User: I have an 83-residue minibinder for the transcriptional regulator OhrR from Burkholderiales.

Target: MATSNAPPPSSLDHKLCFQLYATSLKMTQLYKPMLSALNLTYPQYLVMVVLWEQEGLGIKDLAERLQQDSGSITPLVKRLEAEGYLLRSRDPRDERNRVLTLTDSGRQLRHAIVSVDQTIVDNCAVIGKEFEAMMEGLRKLNVQLGS

Starting design: GDEPDGGLTPEERERRDRRLTMQLIRNIIKWINVYSGDPALAAELAKAAEKAKGMNAAELKKLVHKLVVVLHKAEDAKARAEQ

Predicted complex (target, then binder):
Amino acid sequence: MATSNAPPPSSLDHKLCFQLYATSLKMTQLYKPMLSALNLTYPQYLVMVVLWEQEGLGIKDLAERLQQDSGSITPLVKRLEAEGYLLRSRDPRDERNRVLTLTDSGRQLRHAIVSVDQTIVDNCAVIGKEFEAMMEGLRKLNVQLGS
Amino acid sequence: GDEPDGGLTPEERERRDRRLTMQLIRNIIKWINVYSGDPALAAELAKAAEKAKGMNAAELKKLVHKLVVVLHKAEDAKARAEQ
């Protein structure tokens, strides 16, 4: 008997998973033209953001910071090295690991990225307490979903 | 990879890309002027920004590349002056 006694599933508009998915796509689309002008994709931009916070990270540390597998990160790093934004070298403490540093071009790109970030903020129109509440909600959800 | 276009027509995408890239250009110019402090350069950049209003998205992206080079040079010159 295929007839269900369960209540119907919530509408698409009330599915949190869809709201996160759709909003993430829209955010990426806002970044795309500006990052393209800097020869960056959105995932490459995130790698650069982490390295501007802290150079000298290994691939595993970078992947952990970005909440992704190392296998997903390595192609991004190779592409950024080819673009001249970073260098890979052996970790003197563990020759199996690569240590990531920025080139002068990679460090100097940071000010262009500040301008990208400002432009995104100008286009989102979510500021102040509303922004803080949204970020706190997302943070709590992310922790609850685990690693 | 191929990213979704968000359902925009090519014309709508061009308008959005032009708008966002123009805003980026204005923000980059602001930073160049902060670092350089050079009124002649500021006047040249103001002219470039005005001329940019007639450019398509592809032309604006090329202008961004040039402005990032100028920003780099202004940063370097400021760092050397503080040595």

How does the binder sit on the target?

Model: The structures and binding effects here are all computed, and none is measured. The binder's helix 1 lies against a helical face of the target: D17 rests on target P33, L20 on target L30, L24 on target M34, S115 and V116, and W31 on target V114. Its R19 and Q23 hydrogen-bond to target N123, N27 to target T119, and Y35 to target H111.

On the binder's helix 3, K61, V64 and H65 gather around target A37, while L71 and E75 meet target H111, and H72 and D76 meet target Q108. In the binder's opening loop, P4 makes a backbone hydrogen bond with target Q29.

User: As a first step, estimate whether V to F at position 64 of the binder improves, impairs or maintains binding.

Model: It is predicted to maintain binding. V64 rests against target A37, and the larger phenylalanine reaches target L38 as well. Binder I28 also gains a backbone hydrogen bond with target S115. There seems to be room for a ring, but the added contacts bring no clear benefit, so the starting design remains the current lead.

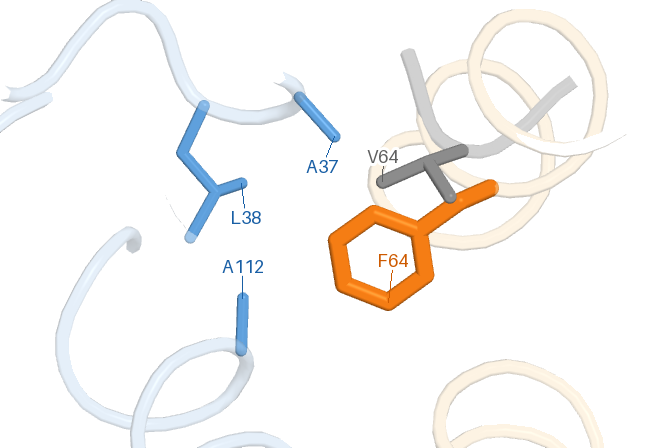
V to F at position 64 near target A37, L38 and A112, with the old side chain gray, the new one orange and target residues blue. The close-ups each come from a single predicted structure, whose polar contacts are dashed; the discussion ignores those that don't recur across predictions.

User: What does R to K at position 19 do to binding?

Model: Nothing notable; predicted binding holds steady. Lysine keeps the positive charge but loses arginine's hydrogen bond to target N123, while binder W31 picks up contact with target H111. That bond appears dispensable. The current lead keeps R19.

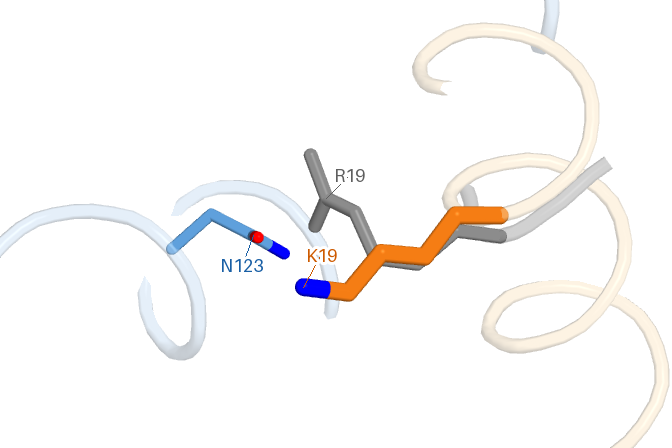
R to K at position 19, with target N123.

User: Does binding survive D to E at position 5 intact?

Model: Yes, it is predicted to stay intact. D5, in the binder's loop, only grazes target Q29, and the longer glutamate finds no lasting partner. There is little interaction to lose, and D5 stays.

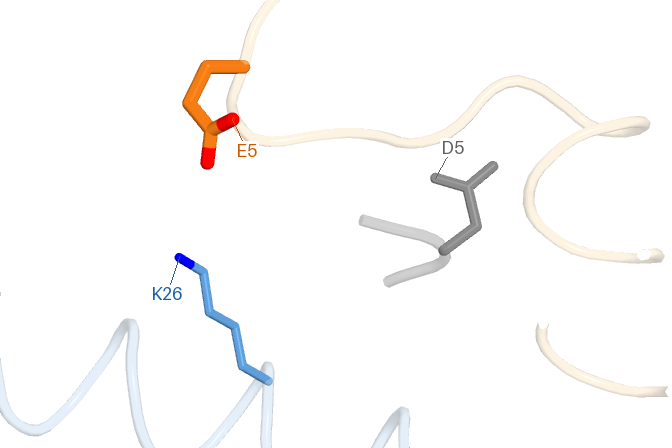
D to E at position 5 near target K26, with the old binder laid onto the new pose.

User: L to K at position 24: keep or toss, binding-wise?

Model: Toss; predicted binding worsens sharply. L24 nestles against target M34, S115 and V116, a largely nonpolar patch. With lysine, the binder cannot be placed reliably, so its new contacts are unknown. The likely problem is the cost of burying a charge where leucine offers a hydrophobic fit.

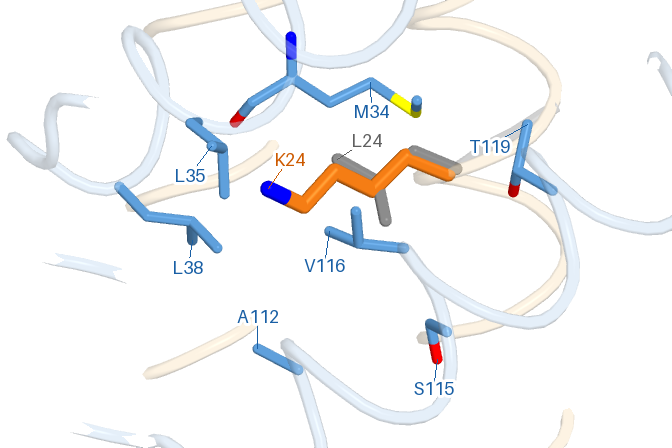
L to K at position 24, laid onto the earlier design's pose among target residues including M34, S115 and V116.

User: Is D to P at position 76 tolerated without loss of affinity?

Model: Yes, with computed affinity about unchanged. Proline gives up aspartate's hydrogen bond to target Q108, while binder K61 gains one to target N39 and binder H72 meets target H111. Proline often disrupts helices, but may cost little this close to the chain's end. The current lead retains D76.

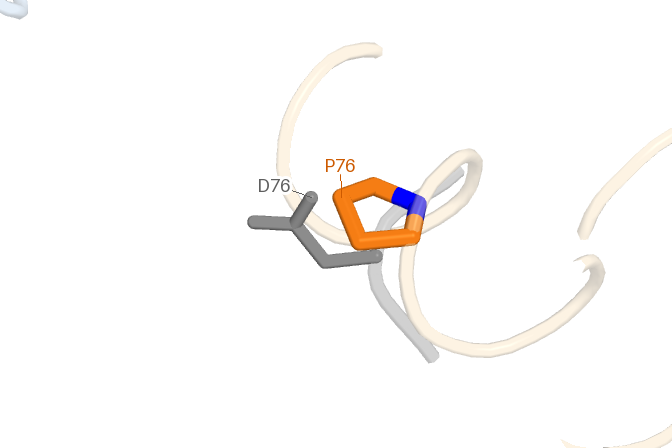
D to P at position 76, with the old binder laid onto the new pose.

User: Would you expect H to N at position 72 to improve, impair or maintain binding?

Model: It is expected to improve binding. H72 both touches target Q108 and hydrogen-bonds to it, whereas asparagine keeps only the packing. A smaller side chain may sit more easily here, though the contacts do not explain the gain. N72 goes into the current lead.

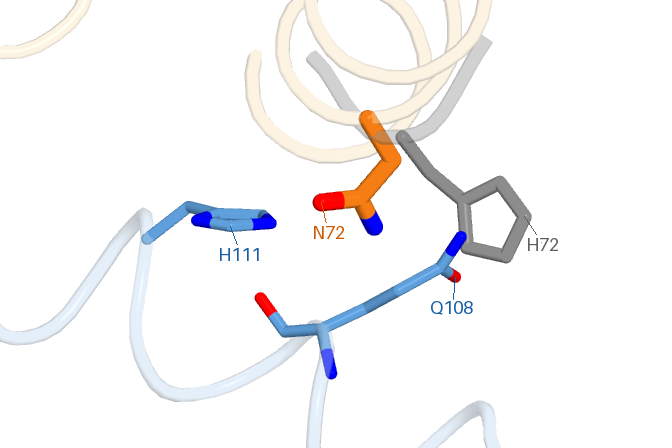
H to N at position 72, with target Q108 and H111.

User: What is the effect of Q to Y at position 23?

Model: It greatly weakens predicted binding. In the current lead, Q23 lies against target T119 and hydrogen-bonds to target N123. Tyrosine preserves the first contact and loses the second. Its rigid ring probably cannot place a polar group where glutamine's amide sits, and its bulk may add to the cost. Q23 stays.

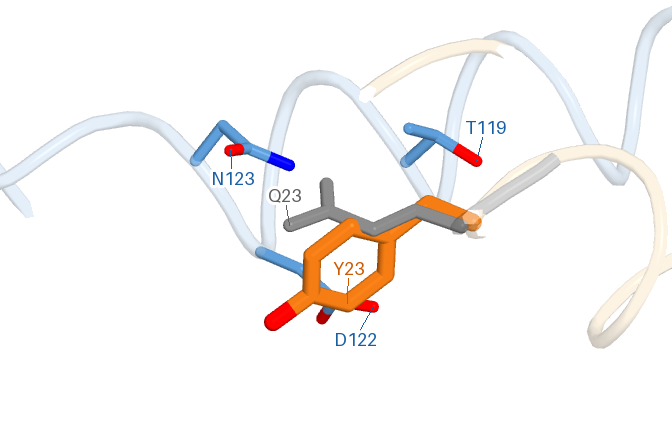
Q to Y at position 23, with target T119, D122 and N123.

User: Does binding come through G to S at position 1 intact?

Model: Yes, according to the prediction. Neither residue holds a contact with the target from this tip of the binder, and the current lead keeps G1.

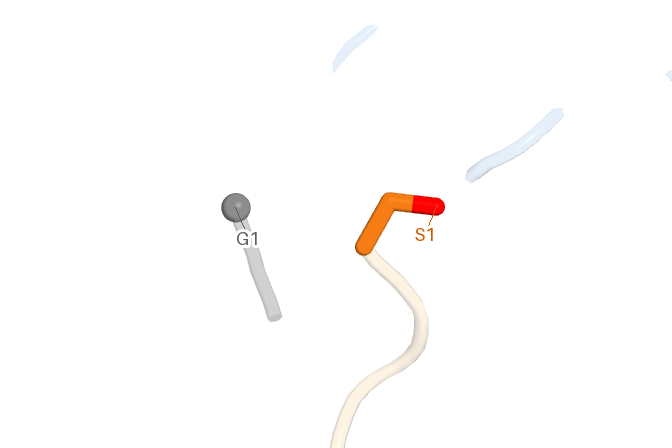
G to S at position 1, with the old binder laid onto the new pose.

User: Keep or toss D to Y at position 17?

Model: Toss; modelled binding worsens. Both side chains rest on target P33, so the ring finds no new partner. Elsewhere, binder N27 gains a hydrogen bond to target D122, while binder K61 loses the one it makes to target S36 in the current lead. The bulk may shift the binder, but this exchange of bonds does not clearly account for the decline.

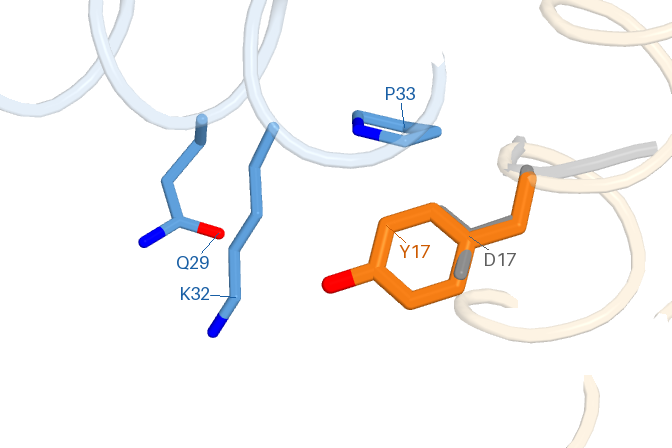
D to Y at position 17, with target Q29, K32 and P33.

User: Is W to N at position 31 tolerated without loss of affinity?

Model: Yes, and predicted affinity even improves. Tryptophan leans on target V114, whereas asparagine hydrogen-bonds to target S115 and Q118. One turn away, binder N27 adds a bond to target D122. A small amide, able to both donate and accept hydrogen bonds, seems better matched to this polar stretch than a large ring. N31 joins N72 in the current lead.

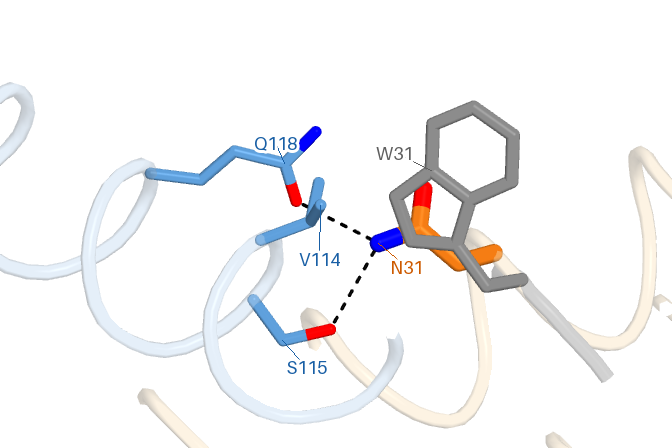
W to N at position 31, with target V114, S115 and Q118.

User: Estimate whether E to D at position 75 improves, impairs or maintains binding.

Model: It is expected to maintain binding. In the current lead, E75 touches target H111 without a hydrogen bond. The shorter aspartate keeps the contact and forms that bond, perhaps gaining no more than it pays to shed water. The substitution is not carried forward.

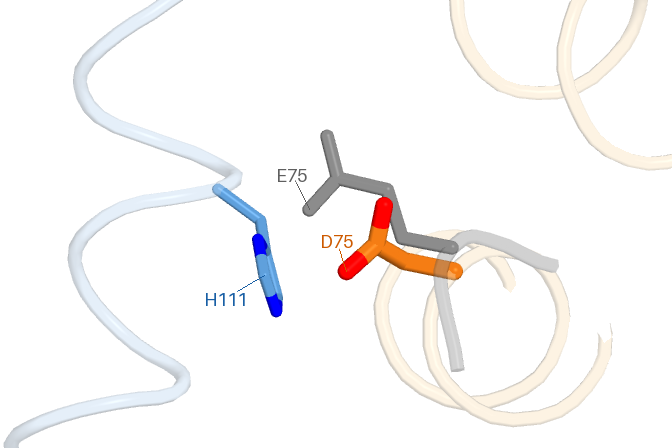
E to D at position 75, with target H111.

User: What does T to L at position 21 do to binding?

Model: It strengthens predicted binding. Threonine only brushes target P33, while leucine settles against its nonpolar ring. The longer hydrophobic side chain plausibly closes a gap, and leucine also tends to favor a helix more than threonine does. The current lead takes L21.

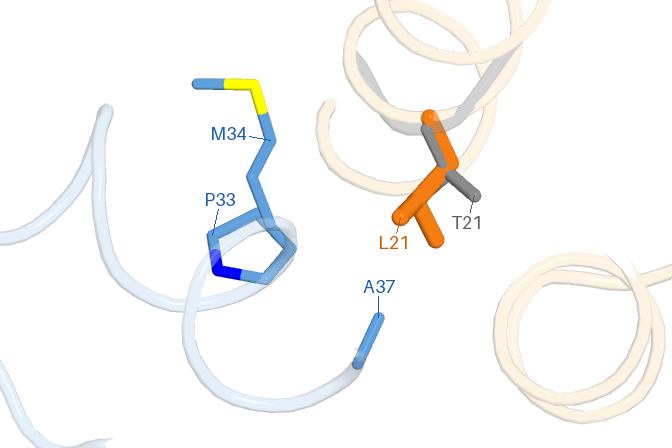
T to L at position 21, with target P33, M34 and A37.

User: Does binding survive R to N at position 16 intact?

Model: Yes, it is expected to hold. At this step neither side chain has a stable contact with the target, which may be why losing length and charge matters so little. R16 stays.

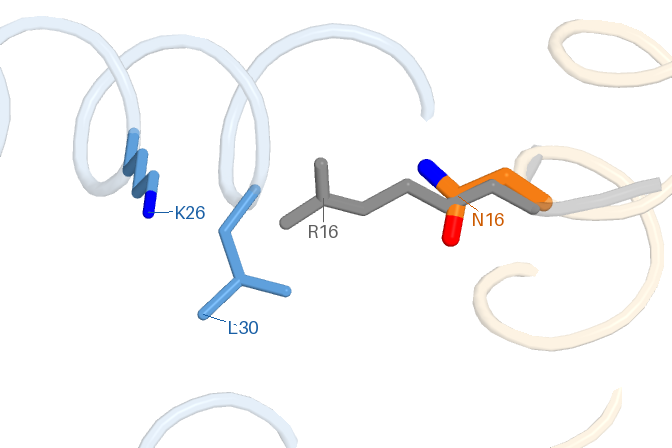
R to N at position 16, with target K26 and L30.

User: L to W at position 21: keep or toss?

Model: Toss; computed binding is far worse. Tryptophan still lies on target P33 and even hydrogen-bonds to its backbone. Binder H65 gains a bond to the backbone of target A37, and binder K61 loses its bond to target S36. Taken with threonine, this suggests a size limit: leucine reaches the surface, while tryptophan may crowd it. L21 stays.

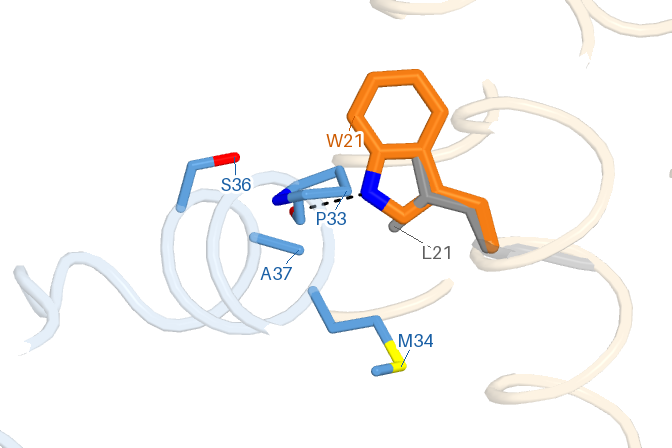
L to W at position 21, with target P33, M34, S36 and A37.

User: Can the binder tolerate E to Q at position 75 without losing affinity?

Model: Yes, predicted affinity is about the same. Glutamine rests on target H111 as glutamate does, so removing the charge at a similar size seems to make little difference. The current lead is unchanged.

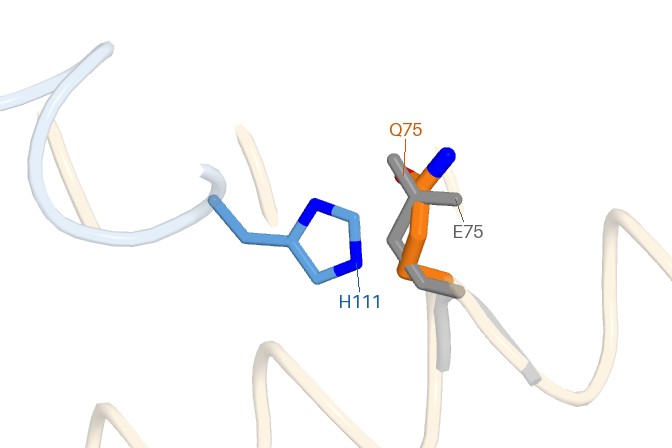
E to Q at position 75, with target H111.

User: Is E to A at position 75 likely to improve, impair or maintain binding?

Model: It is predicted to improve binding. Alanine preserves the contact with target H111, and binder L71 now also reaches target A112. Since aspartate and glutamine each change little, charge alone is an unlikely explanation. A small, helix-favoring residue may let helix 3 settle closer. A75 enters the current lead.

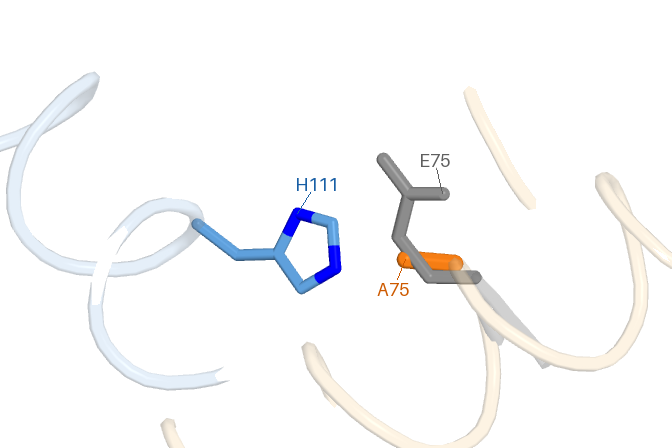
E to A at position 75, with target H111.

User: What happens to binding with E to P at position 3?

Model: Nothing notable is predicted. E3 skims target T28, K32, Y42 and P43 from the binder's loop, and proline makes no persistent contact. Those glancing touches apparently contribute little. The current lead keeps E3.

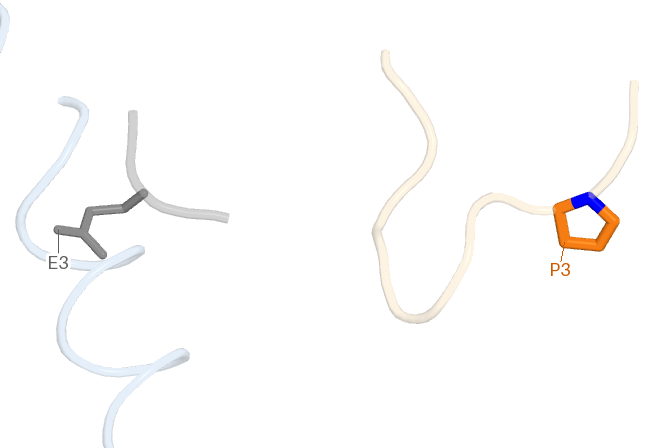
E to P at position 3, with the old binder laid onto the new pose.

User: Does binding stay intact with V to E at position 64?

Model: No, it weakens in the prediction. Glutamate touches target A37 as valine does, but other contacts shift. Binder L21 gains target M34, while binder L20, N27 and L71 lose their packing against target P33, S115 and A112, respectively. Because phenylalanine is tolerated here, the trouble is more likely a charge beside a nonpolar surface than size. V64 stays.

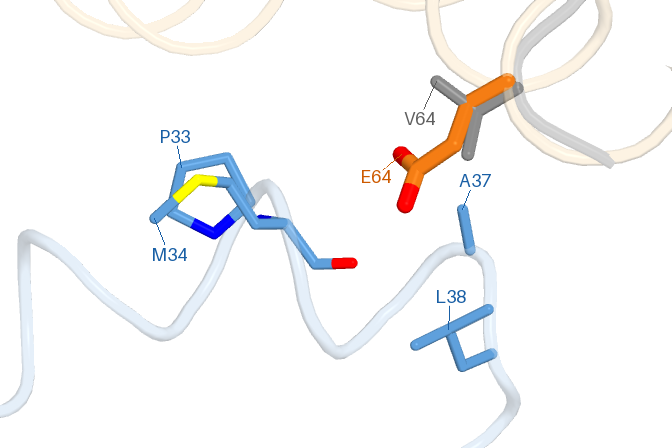
V to E at position 64, with target P33, M34, A37 and L38.

User: Which design comes out best overall?

Model: The best of the series is: GDEPDGGLTPEERERRDRRLLMQLIRNIIKNINVYSGDPALAAELAKAAEKAKGMNAAELKKLVHKLVVVLNKAADAKARAEQ

It carries T to L at position 21, W to N at position 31, H to N at position 72 and E to A at position 75. Its predicted binding is far better than the starting design's, and its interface is modelled with confidence.

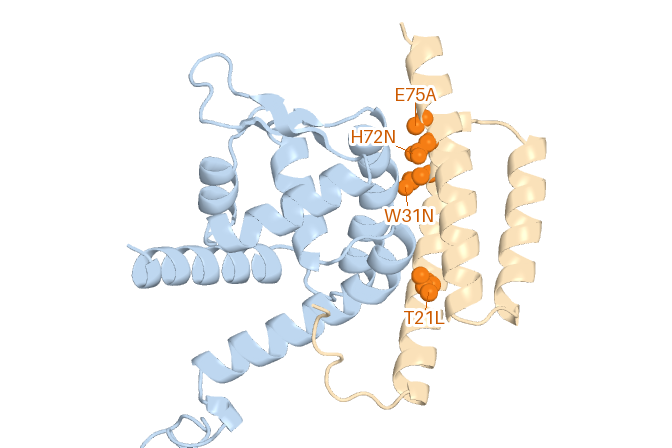
The whole final complex, with the target pale blue, the binder pale orange and side chains that differ from the start as orange spheres.

User: What does this target want from a binder?

Model: The predictions favor a hydrophobic center with well-sized side chains: binder L24 against target M34, S115 and V116, binder L21 on target P33, and a nonpolar residue at binder position 64 beside target A37. Next to that center they favor amides, with binder Q23 bonding to target N123 and binder N31 to target S115 and Q118. Binder N27 bonds to target T119 and D122, though no substitution tests its importance. Along helix 3 they favor smaller residues, with N72 against target Q108 and A75 against target H111.

They disfavor lysine at binder position 24, glutamate at 64, and bulky aromatics at 17, 21 and 23, while the substitutions tried at 1, 3, 5, 16, 19 and 76 matter little. Across this surface, predicted binding appears to depend more on matching size and polarity to each patch than on simply adding hydrogen bonds.